# Fitting an antibody Fv to a bacterial FeS-binding protein

Target, the FeS-binding protein: MKKRIYLTYPKEQVKEPLLYHVGRLFKVVTNIRQASVSDKIGLVALELDGEPDEIDKAIKYLIDKGVKVEPIELDIIE

Starting antibody: VH: EVQLVESGGGLVQPGGSLRLSCAASGFTFSSYGMNWVRQAPGKGLEWVSYIKSDGSVIYYADSVKGRFTISRDNAKNSLYLQMNSLRAEDTAVYYCARDEILLKKGEPFPVIDYWGQGTLVTVSS VL: DIVMTQSPLSLPVTPGEPASISCRSSQSLRLSDVLTLLDWYLQKPGQSPQLLIYLVSDRASGVPDRFSGSGSGTDFTLKISRVEAEDVGVYYCMQDFFLPTFGQGTRLEIK

Modelled complex:
């Protein structure tokens, strides 16, 4: 299963360490999607590929570390 | 009992290549991440590379990036390090080491818990 | 890279006496309220490294309770309450907050 999410980090210095740990700790493959978010500090578009329960554990881990996690869904354009 | 046995070390000239192997036994190899760590003679420890249990995530130290390639064969319970463009500063004992995931109050974290005996690589003219 | 600095680099000790080794990181190793990613290794003469302490203060399996670790986000201490002959070797602190790095090592010797 592939799931795409936006991440907003509480501190810049934990961005690389948290992604590093997610990749080591859970049975998911992470892919940074540069085309959608590269212009904003503290915001990353990430793709998680793995079993649904492992993706959920990875997302919970990020939330518990203070990362704001938003699913990439159909947006309402204003 | 967990066992990690490195092999493939030897004497090689600068610019040469060498392939290290690590044979694992006593645990389910495909369930664990693995590391290479080296130690130059009379010097301290230097982490070299990491590979995830399924091979999908790989990291390298900057000092070896682009020259070394970590890989694994889970069917053969084996870890590998292909070393190209070797330099004198790569002279070291190379250890393979197991990456274990533990929990503290429900939070997962990794530790390097078991190390092999090491294999010596000497890069000399 | 996160720089790990140990002191002293050489530590001669009389058997039965306490020993203390300091480790300092160039940045905080605290990932959460629970996780500070600082580990200690012992490399005895002629042997490969072995895990001694993880998460600052938790002893690895089989490690005697005369070994204790403490510290904060950047300053860490390993203590041996009574040094025995089998404790001789080089002690390394290591961070795994990001791409692992080791301290220079502290050589503990019996004088």
């Amino acid at each position: 299963m592939k799931k795409r999410i936006y991440l907003t980090y509480p501190k810049e210095q934990v961005k690389e360490p948290l992604l590093y740990h997610v990749g080591r700790l859970f049975k998911v493959v992470t892919n940074i999607r540069q085309a959608s978010v590269s212009d904003k500090i503290g915001l990353v578009a990430l793709e998680l590929d793995g079993e649904p329960d492992e993706i959920d554990k990875a997302i919970k881990y990020l939330i518990d570390k203070g990362v704001k996690v938003e699913p990439i869904e159909l947006d309402i354009i204003e | 009992e967990v066992q990690l046995v490195e092999s493939g070390g030897g004497l090689v000239q600068p610019g040469g290549s060498l392939r290290l192997s690590c044979a694992a036994s006593g645990f389910t190899f495909s369930s664990y991440g693995m590391n290479w760590v080296r130690q130059a003679p009379g010097k301290g420890l230097e982490w070299v590379s990491y590979i995830k249990s399924d091979g999908s995530v790989i990291y390298y130290a900057d000092s070896v990036k682009g020259r070394f390639t970590i890989s694994r064969d889970n069917a053969k319970n084996s870890l590998y390090l292909q070393m190209n463009s070797l330099r004198a500063e790569d002279t070291a004992v190379y250890y393979c080491a197991r990456d274990e995931i533990l929990l503290k109050k429900g939070e997962p974290f990794p530790v390097i818990d078991y190390w092999g005996q090491g294999t010596l690589v000497t890069v000399s003219s | 890279d996160i720089v790990m600095t140990q002191s002293p680099l050489s530590l001669p000790v009389t058997p039965g006496e306490p020993a203390s080794i300091s480790c300092r990181s160039s940045q905080s190793l605290r990932l959460s309220d629970v996780l500070t990613l600082l580990d200690w290794y012992l490399q005895k003469p002629g042997q490969s490294p072995q895990l001694l302490i993880y998460l600052v203060s938790d002893r690895a399996s089989g490690v005697p309770d005369r070994f204790s670790g403490s510290g904060s986000g950047t300053d860490f201490t390993l203590k041996i309450s009574r040094v025995e002959a089998e404790d001789v070797g080089v002690y390394y602190c290591m961070q795994d907050f990001f791409l692992p790095t080791f301290g220079q090592g502290t050589r503990l010797e019996i004088k």

The site centres on a target helix carrying Pro17, Tyr20, His21, Arg24 and Leu25. A loop follows at Phe26 and Lys27, and another helix supplies Tyr61 and Lys65.

Antibody residues are marked VH or VL and numbered sequentially along each chain; unmarked residues belong to the target. Each candidate is compared with the baseline, the best design so far. All structures and outcomes come from computation, not experiment.

## The helix face around Tyr20 and Arg24

Q: Is VH Val57Thr + VH Pro110Ser + VL Leu99Gly likely to harm binding?

A: No, it is predicted to be neutral, and the baseline stays. VH Ser110 gives up packing on His21 and Arg24, and VL Gly99 hardly reaches Tyr20. New hydrogen bonds may compensate, from VH Thr57 to the Gly23 backbone and VH Tyr59 to the Tyr20 backbone.

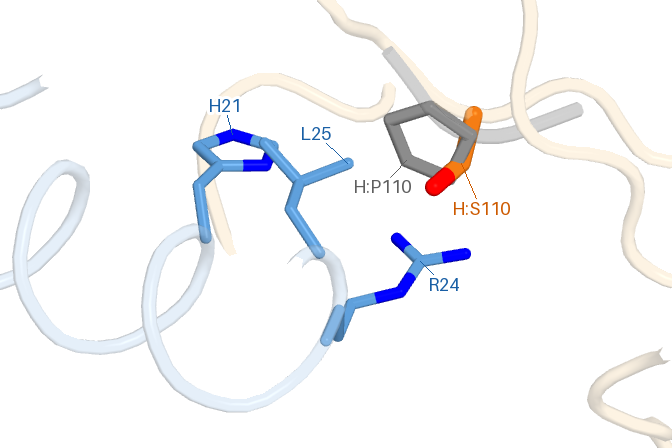
VH Pro110Ser, with the old side chain gray, the new one orange, and target His21, Arg24 and Leu25 blue. Dashes in these pictures mark polar contacts in a single prediction; the text follows the consensus of the predictions, so the two can differ.

Q: Does VH Val57Gln + VH Ile101Pro + VL Phe98Leu loosen the antibody's hold?

A: Yes, the predicted hold is far weaker. The original side chains rest on Gly23, on Leu25, and on Glu16, Pro17 and Tyr20, respectively. The candidate cannot be placed reliably on the target, so contacts cannot identify the cause.

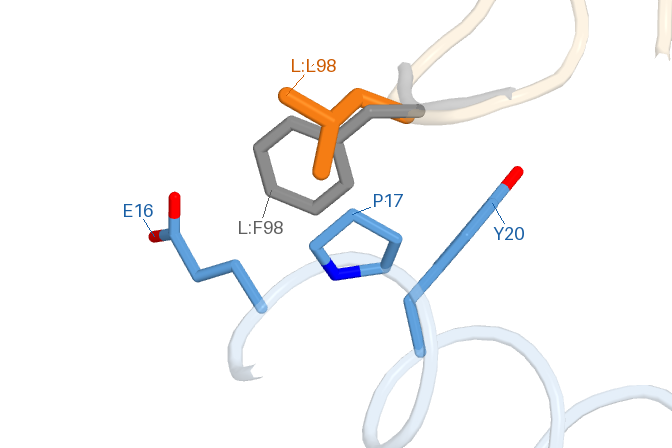
VL Phe98Leu beside Glu16, Pro17 and Tyr20.

Q: What would you anticipate from VH Tyr59Thr + VL Leu99Glu?

A: A decline in predicted binding. Both original residues pack against Tyr20. A shorter side chain and a new charge plausibly suit that ring poorly, though no dependable arrangement emerges to show it.

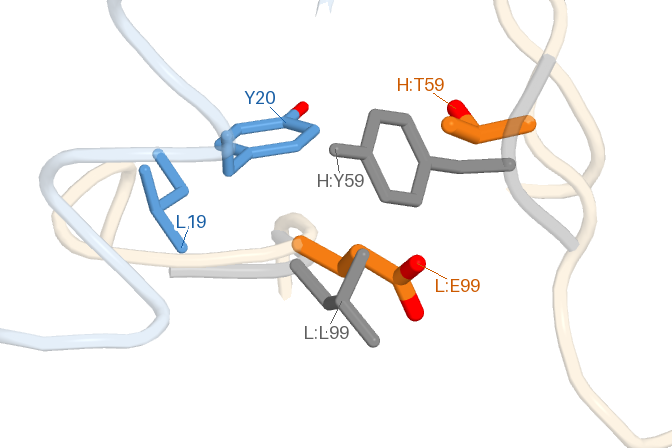
VH Tyr59Thr + VL Leu99Glu near Leu19 and Tyr20.

Q: Is VH Tyr50Asn + VL Phe98Glu + VL Pro100Ala likely to be harmful?

A: Yes, the predicted harm is large. Aromatic rings that lay against Arg24 and the Pro17–Tyr20 patch disappear, whereas VL Pro100 only grazed Tyr20. VL Glu98 might also repel Glu16, but the modelled complex is too uncertain to say.

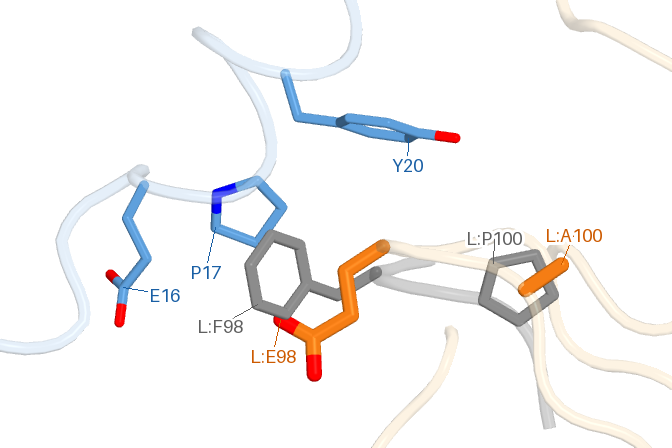
VL Phe98Glu + VL Pro100Ala with Glu16, Pro17 and Tyr20.

Q: Does VH Asp99Tyr + VH Glu107Gln + VL Asp96Ser weaken the hold?

A: Yes, the computed hold drops sharply, and the antibody finds no convincing position. Both aspartates formed salt bridges with Arg24, and the glutamate paired with Lys65. VL Asp96 also hydrogen-bonded to Tyr20. Lost charge pairing is a reasonable explanation, without singling out any one acid.

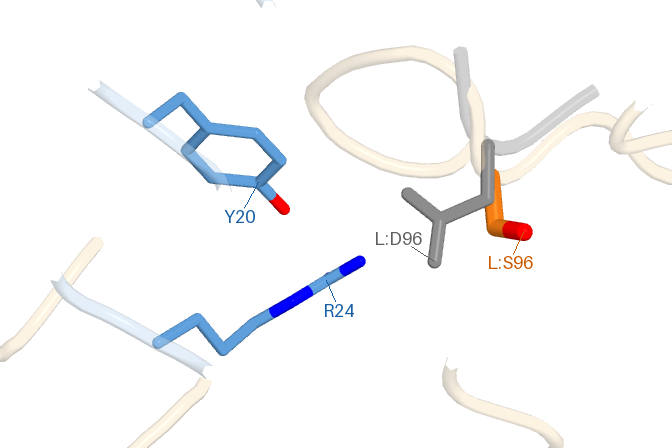
VL Asp96Ser beside Tyr20 and Arg24.

## The flanks at Leu25, Lys27 and Lys65

Q: What outcome would you expect from VH Lys52Leu + VL Phe97Tyr?

A: A predicted improvement, which becomes the baseline. VH Leu52 trades hydrogen bonds to the backbone of Gly23, Phe26 and Val28 for packing on Arg24 and Lys27, and VH Asp54 also meets Lys27. VL Tyr97 keeps the Pro17 and His21 contacts. Leucine may suit the hydrocarbon stems of those basic residues, but either mutation could be responsible.

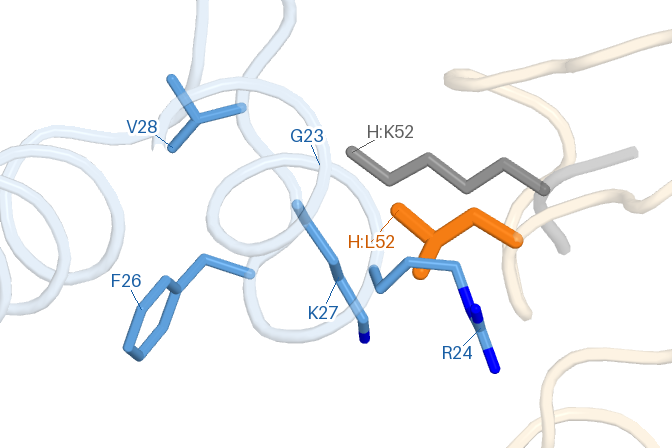
VH Lys52Leu among Gly23, Arg24, Phe26, Lys27 and Val28.

Q: Is VH Tyr50Phe + VH Pro108Ala + VH Pro110Gly likely to hurt binding?

A: Yes, it is predicted to hurt. VH Phe50 still lies against Arg24, but VH Ala108 loses Tyr61, and VH Gly110 exchanges packing for a backbone hydrogen bond to Arg24. Removing both prolines may make CDR-H3 too flexible.

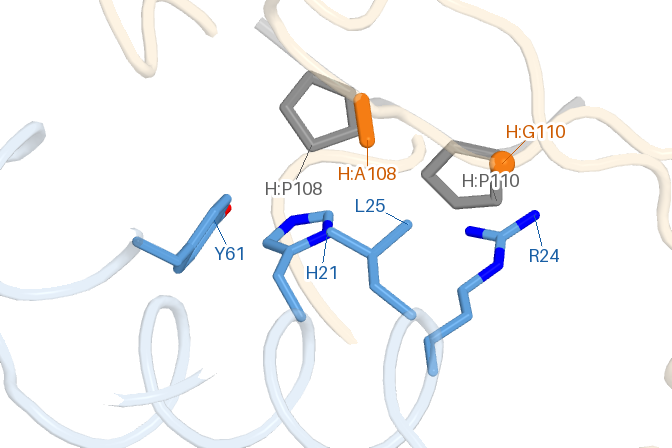
VH Pro108Ala + VH Pro110Gly with His21, Arg24, Leu25 and Tyr61.

Q: Does VH Ser53Leu + VL Ser32Glu reduce the hold?

A: Yes, the modelled hold is reduced. Where the serines made little contact, VH Leu53 reaches Lys27 and VL Glu32 reaches Val14 and Lys65, without a salt bridge. VL Leu37 loses His21, but the contacts do not clearly explain the decline.

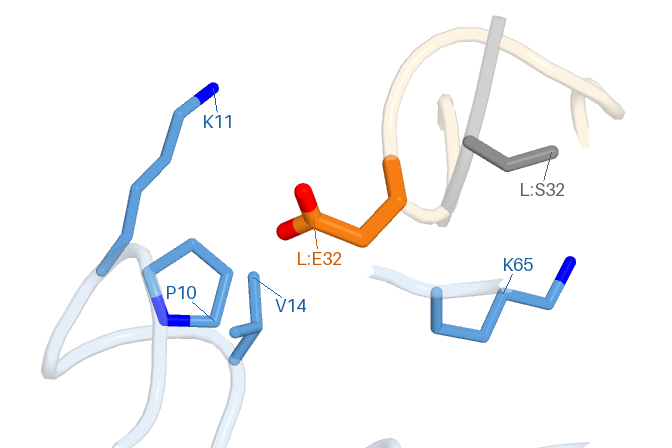
VL Ser32Glu near Pro10, Lys11, Val14 and Lys65.

Q: How would you expect VL Leu37Thr + VL Asp96Tyr to fare?

A: Predicted binding falls steeply, with no trustworthy placement. VL Leu37 lay against His21, while VL Asp96 tied together Tyr20, His21 and Arg24. A bulky, neutral tyrosine cannot keep the salt bridge, which may be the main cost.

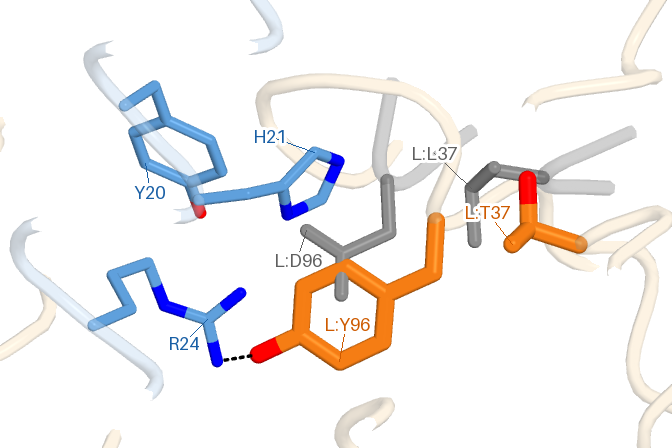
VL Leu37Thr + VL Asp96Tyr beside Tyr20, His21 and Arg24.

Q: Is VH Tyr59Lys + VL Tyr97Leu likely to be harmful?

A: Yes, weaker binding is predicted. VL Leu97 preserves the Pro17 packing and backbone hydrogen bond to His21, whereas VH Lys59 lets go of Tyr20. Losing an aromatic neighbour for Tyr20 seems the likelier cause.

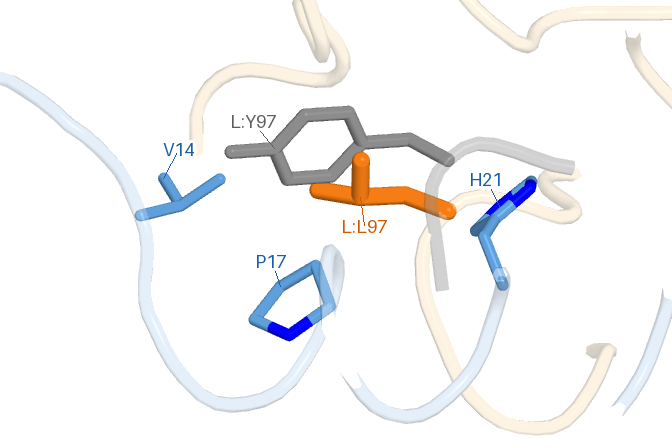
VL Tyr97Leu with Val14, Pro17 and His21.

Q: Does VH Ser53Gln + VH Pro110Ala loosen the grip?

A: Yes, the computed grip loosens. VH Gln53 gains Lys27, while VH Ala110 stops packing on His21 and Arg24. Serine lost the same packing in a neutral candidate, so the proline's value may depend on context, or enlarging VH Ser53 may itself cost something.

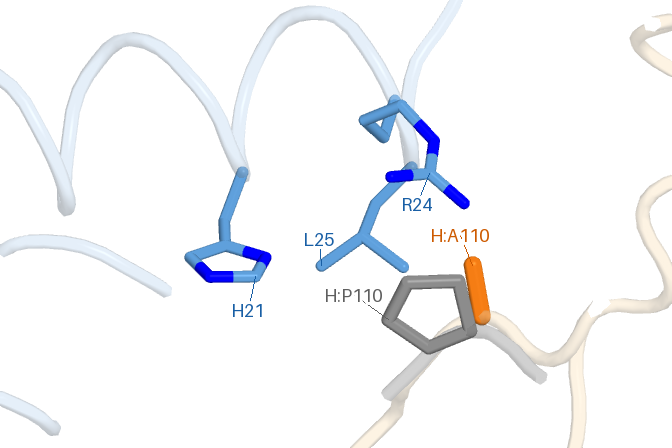
VH Pro110Ala near His21, Arg24 and Leu25.

Q: What would you anticipate from VH Pro108Gly + VH Phe109Ser?

A: A predicted decline. VH Gly108 loses Tyr61 and only brushes Leu25, while VH residue 109 stays marginal. The proline ring probably provides both a nonpolar surface and loop stiffness.

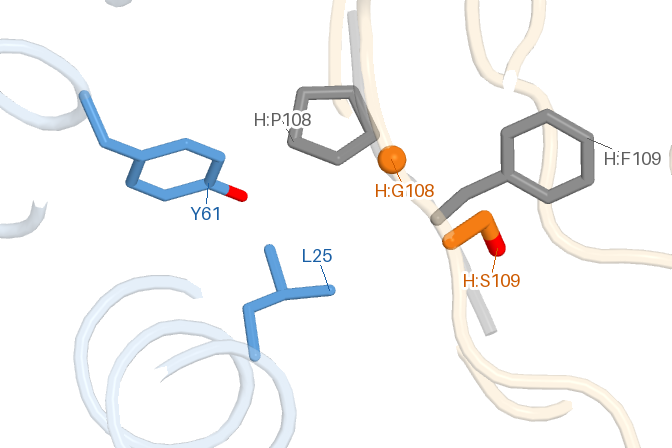
VH Pro108Gly + VH Phe109Ser beside Leu25 and Tyr61.

## The stretch from Gly23 to Val29

Q: Is VH Leu52Arg + VL Leu37Met likely to harm binding?

A: No, it is predicted to help, and it becomes the baseline. VH Arg52 keeps Lys27 packing and restores hydrogen bonds to the backbone of Gly23, Phe26 and Val28. Its guanidinium plausibly suits carbonyls exposed at the helix end. VL Met37 eases away from His21 and VL Ser32 regains Lys65, so the credit cannot be assigned cleanly.

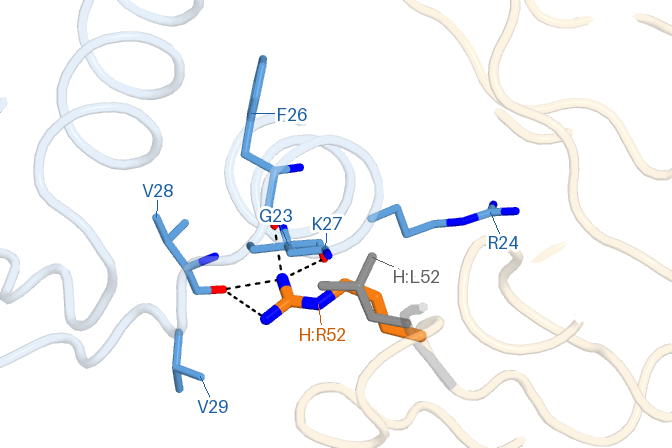
VH Leu52Arg among Gly23, Phe26, Lys27 and Val28.

Q: Does VH Arg52Ile + VL Phe98Val + VL Pro100Tyr reduce the hold?

A: No, the predicted hold is about the same, and the baseline stays. VH Ile52 replaces the hydrogen bonds with packing on Phe26 and Lys27, and VL Val98 retains only Tyr20. VL Tyr100 may offset this by packing on and hydrogen-bonding to Arg24, helped by new bonds from VH Tyr50 and VH Tyr59 to the target backbone.

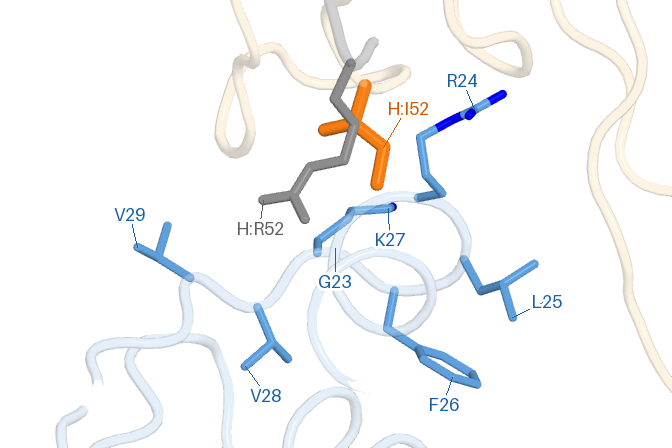
VH Arg52Ile with Gly23, Phe26, Lys27 and Val28.

Q: What outcome would you expect from VH Arg52Leu + VL Phe98Arg?

A: A large predicted decline. VH Leu52 again lacks the backbone hydrogen bonds, and VL Arg98 leaves Glu16 and Pro17 and scarcely meets Tyr20. Leucine served in an earlier baseline, so suspicion falls more on replacing the aromatic ring with a charge.

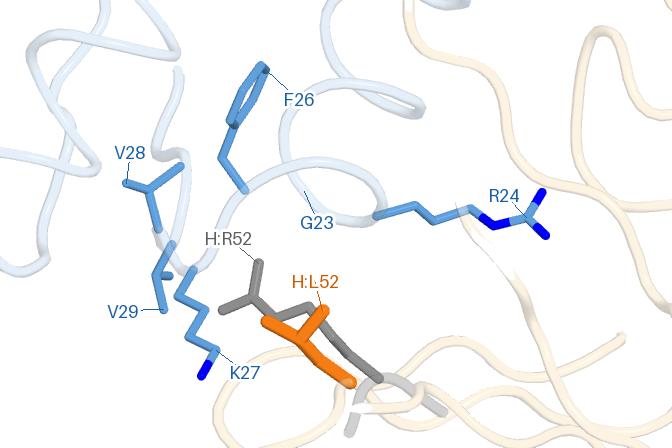
VH Arg52Leu near Gly23, Arg24, Phe26 and Lys27.

Q: Is VH Tyr59Lys + VH Phe109Leu + VL Ser32Asp likely to be harmful?

A: Yes, predicted binding is far worse. Yet VH Lys59 still contacts Tyr20, VH Leu109 remains peripheral, and VL Asp32 gains a salt bridge with Lys65. The contacts do not explain this, although VH Tyr59Lys has accompanied a decline before.

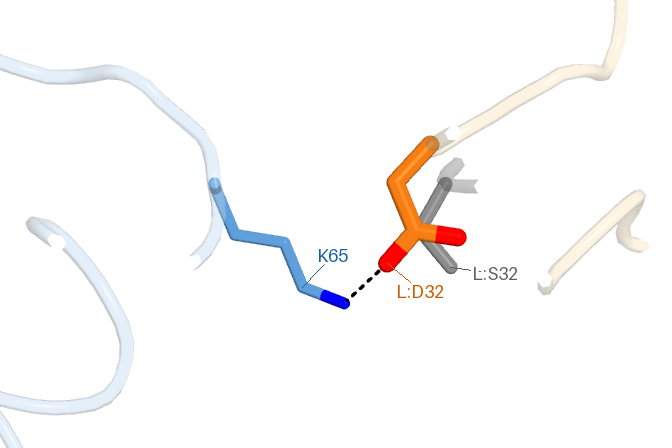
VL Ser32Asp beside Lys65.

Q: Does VH Ser31Asp + VH Ser56Leu + VH Asp99Ala weaken the hold?

A: No, the predicted hold becomes firmer, giving a new baseline. VH Leu56 packs against Val29, which serine only skimmed, and VH Asp31 makes no lasting contact. VH Ala99 gives up its Arg24 salt bridge, but VL Asp96 still pairs there. The hydrophobic contact is a plausible, unisolated source of the gain.

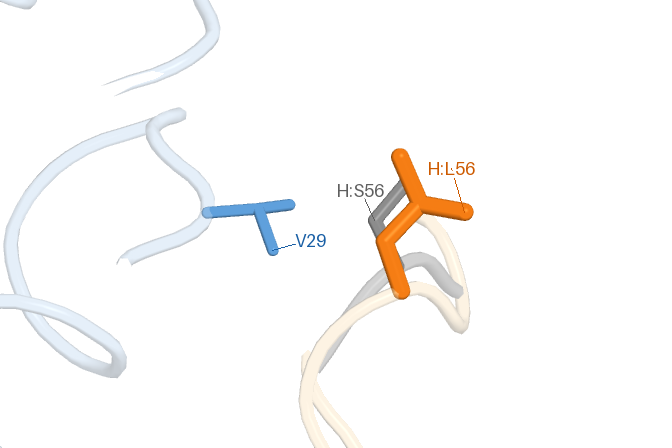
VH Ser56Leu beside Val29.

Q: How would you expect VH Arg52Asn + VL Phe98Gln to fare?

A: Predicted binding declines greatly. VH Asn52 loses the backbone hydrogen bonds, apparently being too short, and VL Gln98 only grazes Pro17 and Tyr20. Both losses may matter, and extra contacts from VH Val57 and VH Tyr59 do not make up for them.

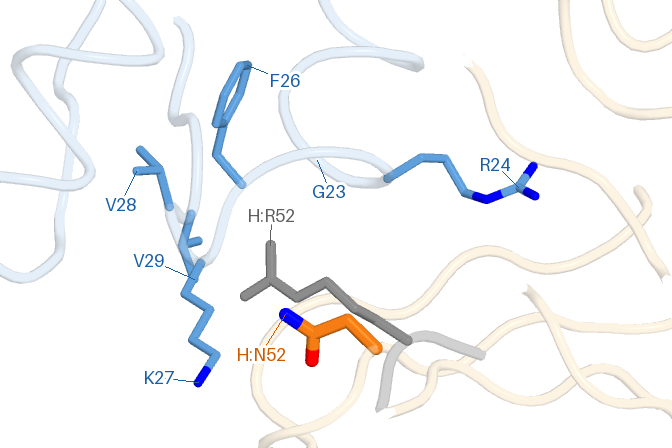
VH Arg52Asn among Gly23, Phe26, Lys27 and Val28.

## The whole interface

The best design carries VH Ser31Asp + VH Lys52Arg + VH Ser56Leu + VH Asp99Ala + VL Leu37Met + VL Phe97Tyr and is predicted to bind far better than the start.

Its sequence: VH: EVQLVESGGGLVQPGGSLRLSCAASGFTFSDYGMNWVRQAPGKGLEWVSYIRSDGLVIYYADSVKGRFTISRDNAKNSLYLQMNSLRAEDTAVYYCARAEILLKKGEPFPVIDYWGQGTLVTVSS VL: DIVMTQSPLSLPVTPGEPASISCRSSQSLRLSDVLTMLDWYLQKPGQSPQLLIYLVSDRASGVPDRFSGSGSGTDFTLKISRVEAEDVGVYYCMQDYFLPTFGQGTRLEIK

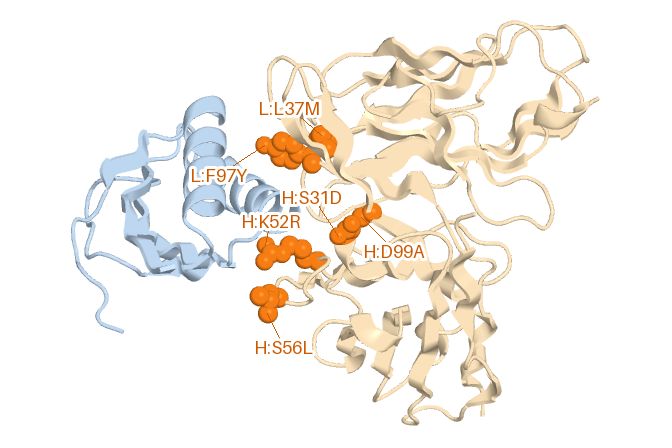
The final complex, with the target pale blue, the antibody pale orange and mutated side chains as orange spheres.

The predictions favor aromatic and nonpolar cover for Pro17 and Tyr20, supplied by VH Tyr59, VL Tyr97, VL Phe98 and VL Leu99. They favor an acid, VL Asp96, to link Tyr20 and Arg24, while VH Asp99 can be spared. At the helix end they favor a long hydrogen-bond donor, VH Arg52, though aliphatic residues work there in some combinations. Val29 and Leu25 appear to suit nonpolar partners: VH Leu56 for the former, and VH Ile101 and VH Pro108 for the latter.

Since mutations always come in groups, the cautions are inferences too. The predictions disfavor polar or charged replacements for VL Phe98 and VH Tyr59, loss of VL Asp96, and shrinking VH Pro108. They also disfavor bulk at VH position 53 and acids at VL position 32, even where these add contacts.